Single-residue replacements in a minibinder directed at an integrase catalytic domain-containing protein

The target is an integrase catalytic domain-containing protein from Actinomycetes.

Target sequence: MADAPNVVWAIDFQFDSTIDGKAIKIASMIDEHTRVSLLNIVERSITAERLVDELKKVFAAAGGPPKVLRMDNGPEFISQALQQFCDGRFGMSYIPPGTPWNNGHIESFNNRLRKECLNRNHWNTLLEARVVIGDFKAEWRVPVSESTRF

Starting binder sequence: MSKKLKMKVTKAEAYTDEKGNLVIYIEYDFNGKRRILEYVFLFMSEEEARKEFEDDKKFLKKYMPDNVKIKFVN

Predicted structure:
């Protein structure tokens, strides 16, 4: 478990399809402490290059990388590319798939995305899916403490 | 296909980037929130990208007011 923001960021993948049966591949990343959604990739295919390019944008926006980048599931070639990417960056560690430590908050996020967004929609186009999934992720909130009452 | 989003597209551009990839850029309001999206058509054939683009144009036009059009920038 991450005890602070920007210590552990977790990446995971999900799949869906447009109504014509063509694949949609979804990559998500959250901060394991704040549970903030940090990444939205919704495309027909996700390559290691594509993921690394998006990670660079997230690192720039956040002012730097996390201490630990973790991928819970994913193809070996992506995991190897993430390892190489992290090895070239000062102060960051990478945890590859296949570590059955515990269920992180990324799993809960993905279950919620599936139930509240993906399962409630039939996508006519990839762009539609990206718009709606993007909005779901942008509206995803860190749980409000009980001291903040509305 | 009867589902209707609370969405209003206020700007839409399509162009080819320096690498020759087709790009869609949109600015829109979604559920009362302002959003921007840039989508690059990667890792598909030119024919597949054109087909996806035609479907994407139909989607966008559903949410574009009459005074907004897709601008093709070269």
């Amino acid at each position: 478990m991450a005890d602070a923001p920007n210590v552990v960021w977790a990446i995971d993948f999900q799949f869906d399809s447009t109504i014509d049966g063509k694949a949609i591949k979804i990559a998500s990343m959250i901060d394991e402490h704040t549970r903030v959604s940090l990444l939205n990739i919704v495309e027909r295919s996700i390559t290691a290059e594509r993921l690394v390019d998006e990670l660079k944008k997230v690192f720039a926006a956040a002012g730097g990388p996390p201490k630990v980048l973790r991928m819970d599931n994913g193809p070996e070639f992506i995991s190897q590319a993430l390892q190489q990417f992290c090895d070239g960056r000062f102060g960051m560690s990478y945890i590859p798939p296949g570590t059955p430590w515990n269920n992180g908050h990324i799993e809960s996020f993905n279950n919620r995305l599936r139930k509240e967004c993906l399962n409630r929609n039939h996508w006519n186009t990839l762009l539609e899916a990206r718009v709606v999934i993007g909005d779901f992720k942008a509206e995803w909130r860190v749980p409000v403490s009980e001291s903040t009452r509305f | 296909m009867s589902k209707k989003l609370k969405m209003k597209v206020t700007k839409a551009e399509a162009y080819t980037d320096e690498k020759g990839n087709l790009v869609i850029y949109i600015e829109y309001d979604f559920n009362g929130k302002r959003r921007i999206l840039e989508y690059v058509f990667l890792f598909m054939s030119e024919e597949e990208a054109r087909k996806e683009f035609e479907d994407d144009k139909k989607f966008l036009k559903k949410y574009m007011p009459d005074n907004v059009k897709i601008k093709f920038v070269n």

All structures and effects on binding described here come from a structure prediction model and are best read as plausible estimates, since none has been measured.

The first design changes Lys33 to Arg in the binder's third strand, and predicted affinity is essentially unchanged. The lysine lies near a like charge, Arg141 of the target, whereas the arginine rests against target Glu139 and forms a salt bridge with it. The exchange looks favorable, and the contacts do not explain why it brings no gain. The starting sequence remains the working design.

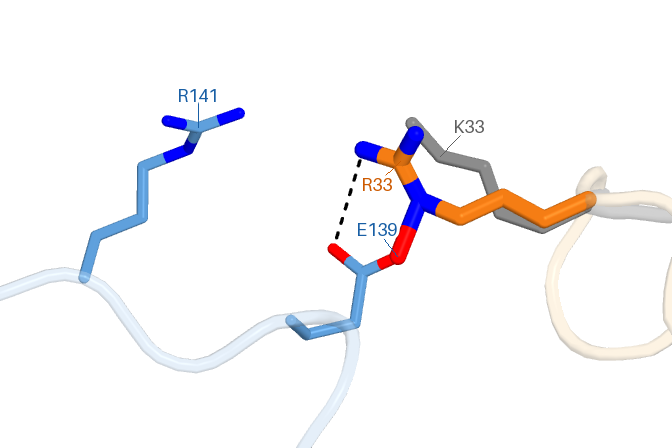
Lys33 to Arg with target Glu139 and Arg141, showing the old side chain in gray, the new one in orange and the target's residues in blue. The close-ups each come from a single predicted structure, whose polar contacts are dashed; only those that persist from model to model count as bonds in the text.

Changing Arg35 to His, on the same binder strand, decreases predicted affinity. Arginine forms salt bridges with Asp135 and Glu139 on a target helix, while histidine only grazes Asp135. Binder Tyr39 also moves its contact from target Leu126 to Arg130. Histidine is shorter than arginine and mostly uncharged at neutral pH, so it probably lacks both the reach and the charge for this acidic patch. Arg35 is retained.

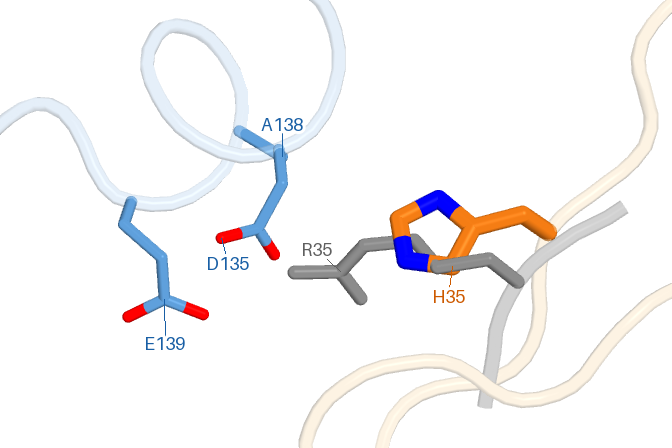
Arg35 to His, shown with target Asp135, Ala138 and Glu139.

With the replacement of Asp56 to Ser, in the binder's first helix, the modelled interface improves. Both side chains lie against target Leu127, and the new contacts arise elsewhere: binder Glu38 makes a backbone hydrogen bond to target Arg130, and binder Tyr39 settles against the same arginine. A carboxylate is costly to bury beside a leucine, so a small, neutral serine may let the two surfaces fit together more easily. This variant becomes the working design.

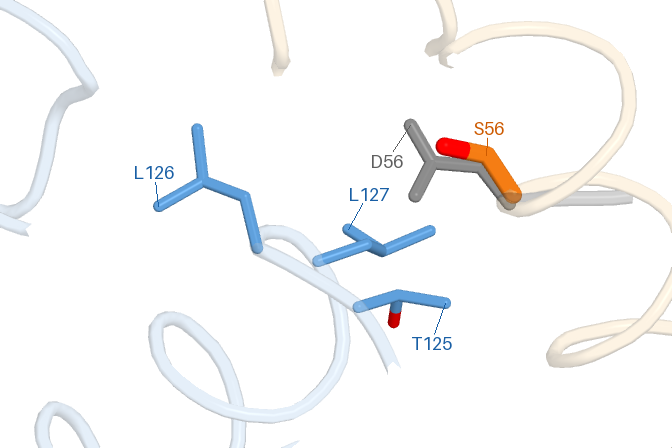
Asp56 to Ser beside Thr125, Leu126 and Leu127 of the target.

At the same position, Ser56 to Asn makes the modelled interface deteriorate. Asparagine keeps the contact with target Leu127 and also reaches target Thr125, touching it and forming a hydrogen bond. An added hydrogen bond is therefore no guarantee of a better design. Because asparagine is neutral and about as large as aspartate, the result suggests that size matters here apart from any effect of charge. Serine stays.

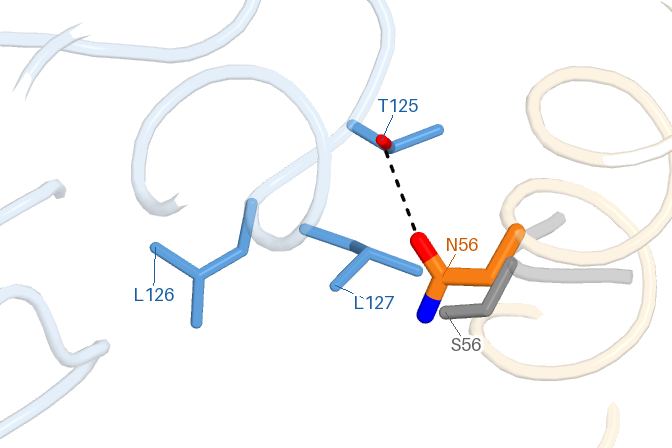
Ser56 to Asn, with target residues Thr125, Leu126 and Leu127.

The next design changes binder Lys33 to Glu, and predicted affinity decreases sharply. In the working design, which now carries Ser56, the lysine forms a salt bridge with target Glu139. Glutamate loses that pairing and makes only a glancing contact with target Arg141. The binder shifts on the target, so that its Tyr28 and Phe30 leave target Val131 and its Arg35 no longer pairs with target Asp135. Repulsion from the acidic patch plausibly drives this wider disruption, and the replacement is dropped.

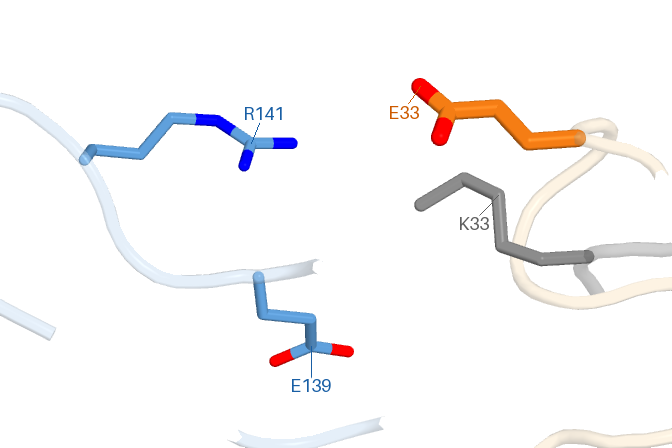
Lys33 to Glu, shown with Glu139 and Arg141 of the target.

When the binder's helix is changed from Ser56 to Val, the modelled interface deteriorates severely. Valine touches target Thr125 in addition to the Leu127 that serine contacts. A nonpolar residue might seem a natural neighbor for leucine, but valine branches close to the backbone and is not especially favorable in helices. Taken with the aspartate and asparagine results, this suggests a site with little room for anything larger than serine, which is kept.

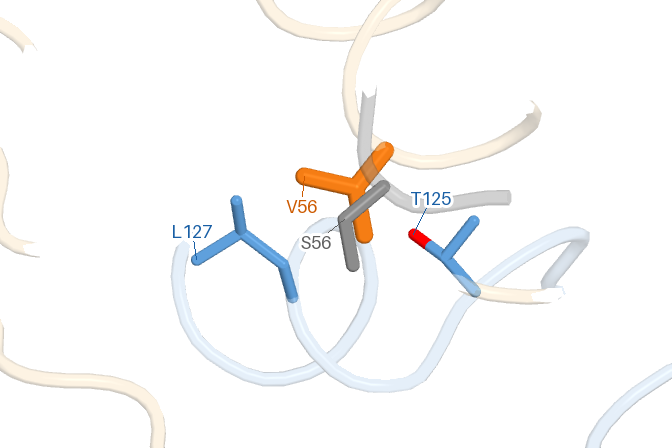
Ser56 to Val next to target Thr125 and Leu127.

Lys33 to Arg is now made in the binder carrying Ser56, and predicted affinity increases. Both residues form a salt bridge with target Glu139, but arginine also lies closely against that side chain. Its broad, flat guanidinium group may give a snugger fit while preserving the charge. The same replacement is neutral in the starting sequence, so its value appears to depend on the rest of the interface. The working design now contains Arg33 and Ser56.

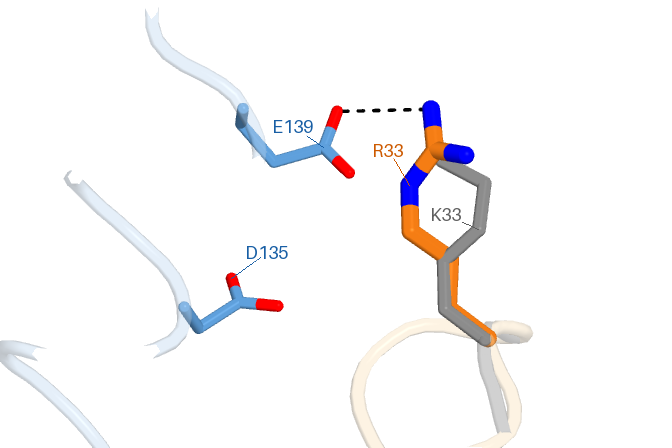
Lys33 to Arg, shown with target Asp135 and Glu139.

A large decrease in predicted affinity follows the change of Phe59 to Asn in the binder's first helix. The phenylalanine ring covers Leu127 and Glu128 of the target, and with asparagine the binder can no longer be placed reliably, so there are no new contacts to interpret. A small polar amide is presumably a poor substitute for a broad nonpolar ring over the leucine. Phe59 is retained.

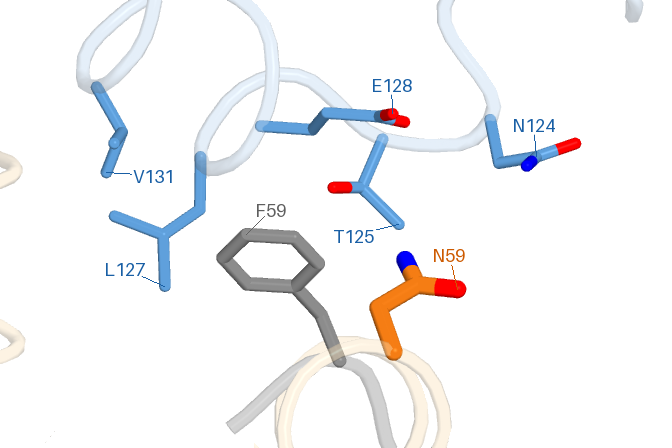
Phe59 to Asn, overlaid on the earlier design's pose, with target Asn124, Thr125, Leu127, Glu128 and Val131.

Changing binder Arg33 to Met causes the modelled interface to deteriorate greatly. The close contact and salt bridge with target Glu139 disappear, and methionine finds no lasting partner on the target. Binder Phe30 also loses contact with target Val132. Methionine is long and flexible but uncharged, which suggests that length is of little use here without a positive charge. The working design keeps its arginine.

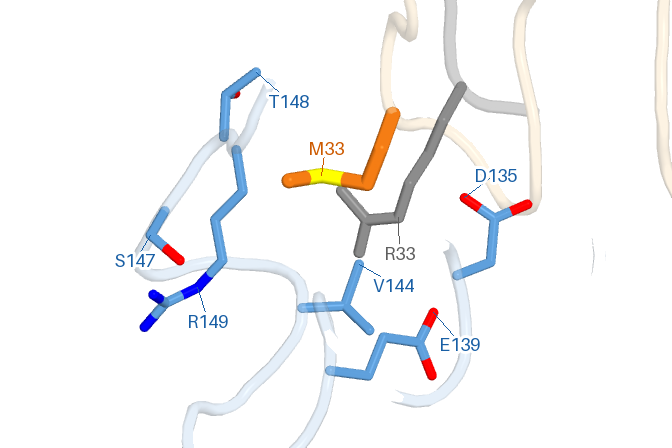
Arg33 to Met, with target Asp135, Glu139, Val144, Ser147, Thr148 and Arg149.

For Arg33 to Asp at the same site, predicted affinity decreases steeply. Where arginine pairs with target Glu139, the aspartate variant yields no dependable binding arrangement. A short acidic side chain would remove the attraction and put negative charge near the target's own carboxylates, a reading that agrees with the glutamate and methionine results. The replacement is not carried forward.

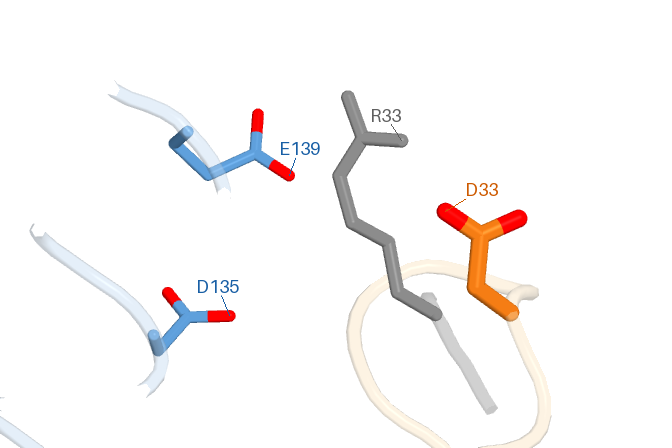
Arg33 to Asp, superimposed on the earlier design's pose, with target Asp135 and Glu139.

Another design changes binder Phe59 to Ile, and the modelled interface deteriorates severely. Without the ring that rests on target Leu127 and Glu128, the position of the whole binder becomes uncertain. Isoleucine is strongly hydrophobic, so nonpolar character alone appears insufficient. Its shorter, branched side chain probably cannot span the surface that phenylalanine covers, and the working design is left as it is.

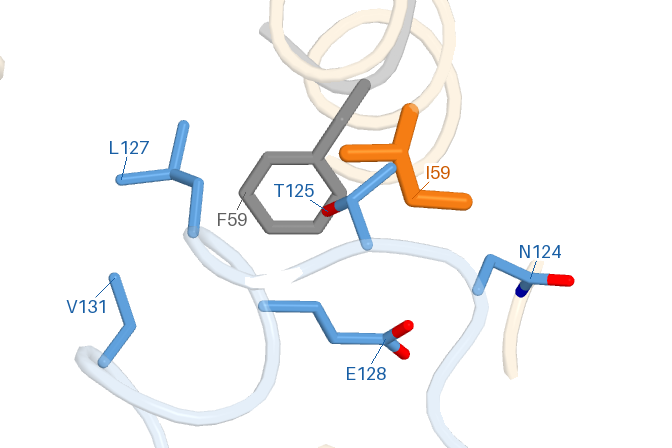
Phe59 to Ile among target residues Asn124, Thr125, Leu127, Glu128 and Val131.

Earlier in the same binder helix, Glu52 to His greatly decreases predicted affinity. Glutamate forms a salt bridge with Arg44 in a target loop, whereas the histidine variant has no well-defined placement on the target. Histidine cannot supply the negative charge, and the size of the loss suggests that this ion pair helps to orient the binder. Glu52 stays.

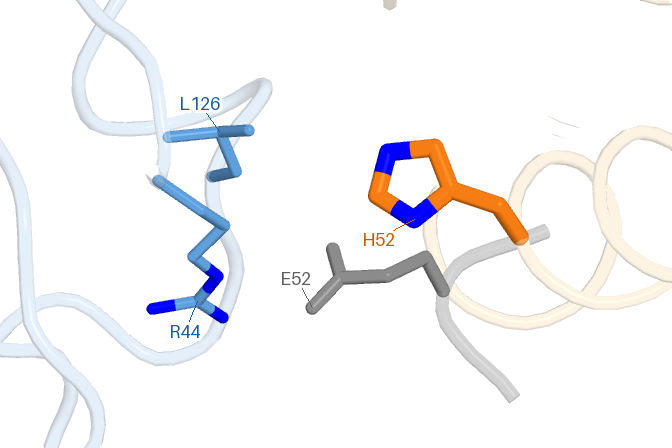
Glu52 to His, shown with target Arg44 and Leu126.

In a binder loop, Leu42 to Gly improves the modelled interface. Leucine only brushes target Arg50, and glycine makes no persistent contact of its own, but several other residues adjust. Binder Tyr39 gains a hydrogen bond to the backbone of target Val42, binder Phe43 comes to rest on target Arg50, and binder Glu52 meets target Leu126. In exchange, binder Leu37 loses contact with target Leu127 and Val131, and the backbone hydrogen bond from binder Glu38 to target Arg130 disappears. The benefit is probably indirect, with the smaller, more flexible glycine allowing the loop and its neighbors to settle differently. Gly42 joins Arg33 and Ser56 in the working design.

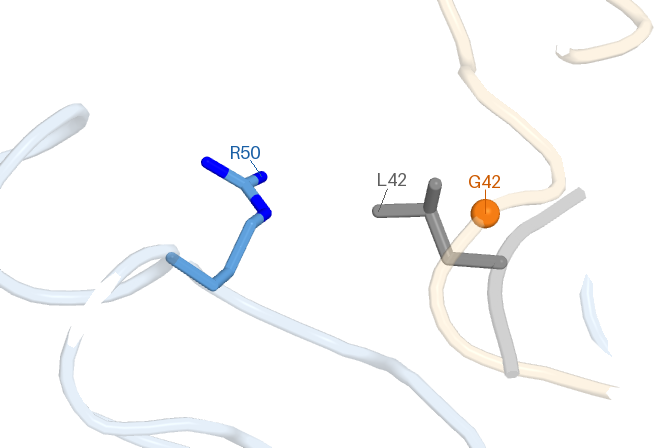
Binder Leu42 to Gly, shown with Arg50 of the target.

Near the binder's amino terminus, Lys3 to His leaves predicted affinity about level. Lysine has only a marginal contact with target Arg120, and histidine has no consistent contact with the target. This loop position seems to contribute little with either side chain, and the working design retains Lys3.

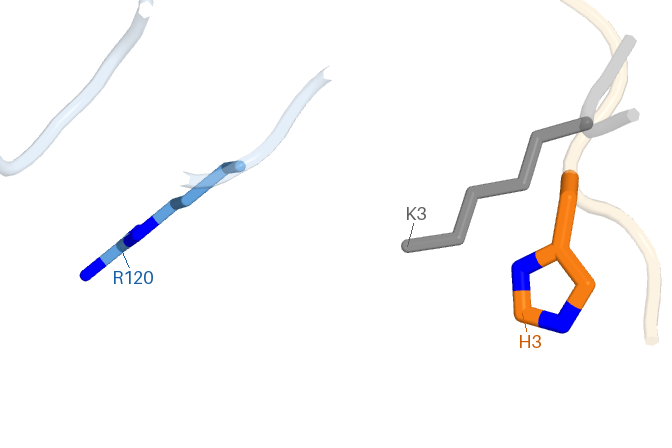
Lys3 to His, shown with target Arg120.

With binder Glu52 to Ile, the modelled interface deteriorates sharply. The glutamate now lies against target Leu126 as well as pairing with target Arg44, while the isoleucine variant gives no trustworthy model of the complex. Isoleucine could in principle suit the neighboring leucine, but it offers nothing to the arginine, which points to the salt bridge as the more important role. The replacement is set aside.

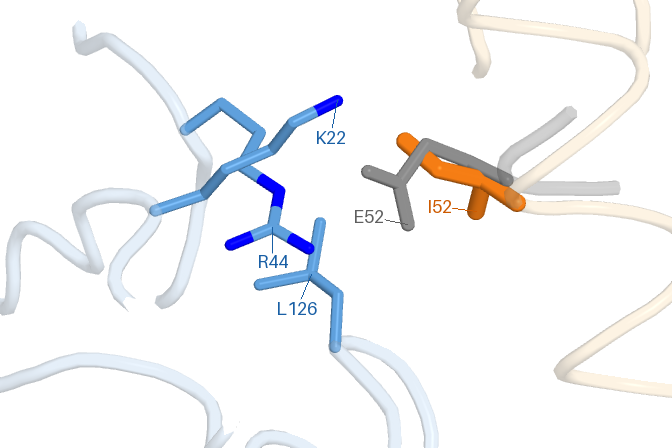
Glu52 to Ile, with Lys22, Arg44 and Leu126 of the target.

In the binder's second strand, Phe30 to Ile produces no appreciable change in predicted affinity. Phenylalanine contacts target Val131, Val132 and Asp135, of which isoleucine keeps only Asp135. Meanwhile, binder Asn31 gains a hydrogen bond to that aspartate, which may offset the lost nonpolar contact. The same exchange of side chains is thus much better tolerated here than at binder position 59. As it brings no gain, Phe30 remains.

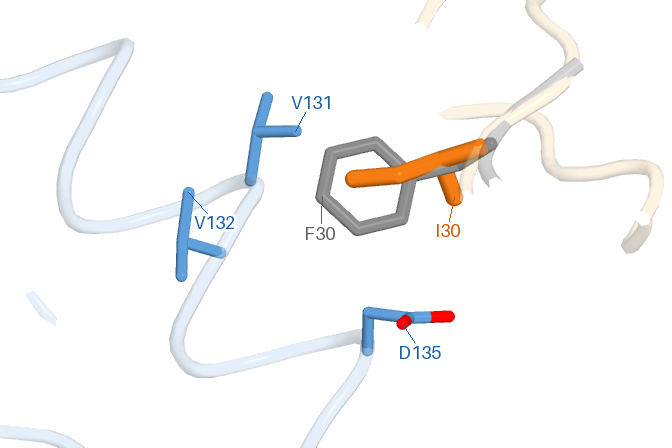
Phe30 to Ile beside target Val131, Val132 and Asp135.

Changing binder Phe59 to Leu decreases predicted affinity by a wide margin. The ring's contacts with target Leu127 and Glu128 give way to a complex whose arrangement is uncertain. Leucine is both hydrophobic and well suited to helices, so neither polarity nor poor helix formation can account for all the results at this position. The likeliest common cause is the loss of a large, flat aromatic surface. Phenylalanine is kept.

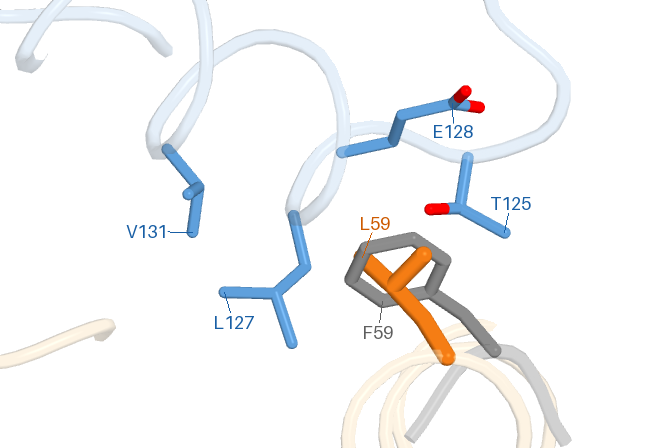
Phe59 to Leu, with target Thr125, Leu127, Glu128 and Val131.

When the binder is changed from Glu52 to Trp, the modelled interface deteriorates greatly. Glutamate engages target Arg44 and Leu126, but no reliable placement emerges for the tryptophan variant. The bulky ring may crowd the site, although the feature it shares with histidine and isoleucine is the absence of a negative charge. The working design keeps Glu52.

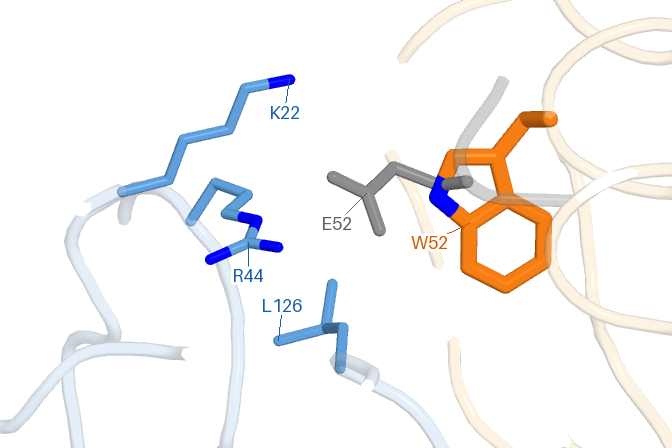
Glu52 to Trp, overlaid on the earlier design's pose, with target Lys22, Arg44 and Leu126.

The best design of the series combines Lys33 to Arg, Leu42 to Gly and Asp56 to Ser. Its interface is modelled with confidence and is greatly improved over that of the starting design.

Final binder sequence: MSKKLKMKVTKAEAYTDEKGNLVIYIEYDFNGRRRILEYVFGFMSEEEARKEFEDSKKFLKKYMPDNVKIKFVN

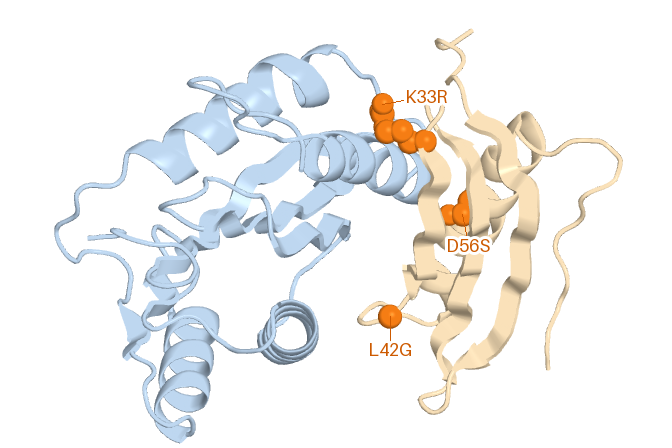
The whole final complex, with the target in pale blue, the binder in pale orange and the side chains that differ from the start as orange spheres.

Overall, the predictions favor a binder that covers the nonpolar helical surface formed by target Leu126, Leu127, Val131 and Val132 and matches the charges around it. On the binder's helix, position 59 calls for phenylalanine over target Leu127 and Glu128, with asparagine, isoleucine and leucine all far poorer. Position 56 does best with a small, neutral serine, ahead of aspartate, asparagine and valine. Binder Leu5, Met7, Tyr28, Leu37, Tyr39, Phe43 and Leu60 supply further nonpolar and aromatic contact in the model, although their preferences are untested.

Among the charged positions, the predictions favor arginine at binder positions 33 and 35, facing target Asp135 and Glu139, and glutamate at binder position 52, facing target Arg44. Glycine is preferred to leucine at binder position 42, apparently through its effect on other residues, while positions 3 and 30 tolerate the replacements examined. The changes to avoid, by these predictions, are those that remove or reverse the paired charges, add bulk at position 56, or give up the aromatic ring at position 59.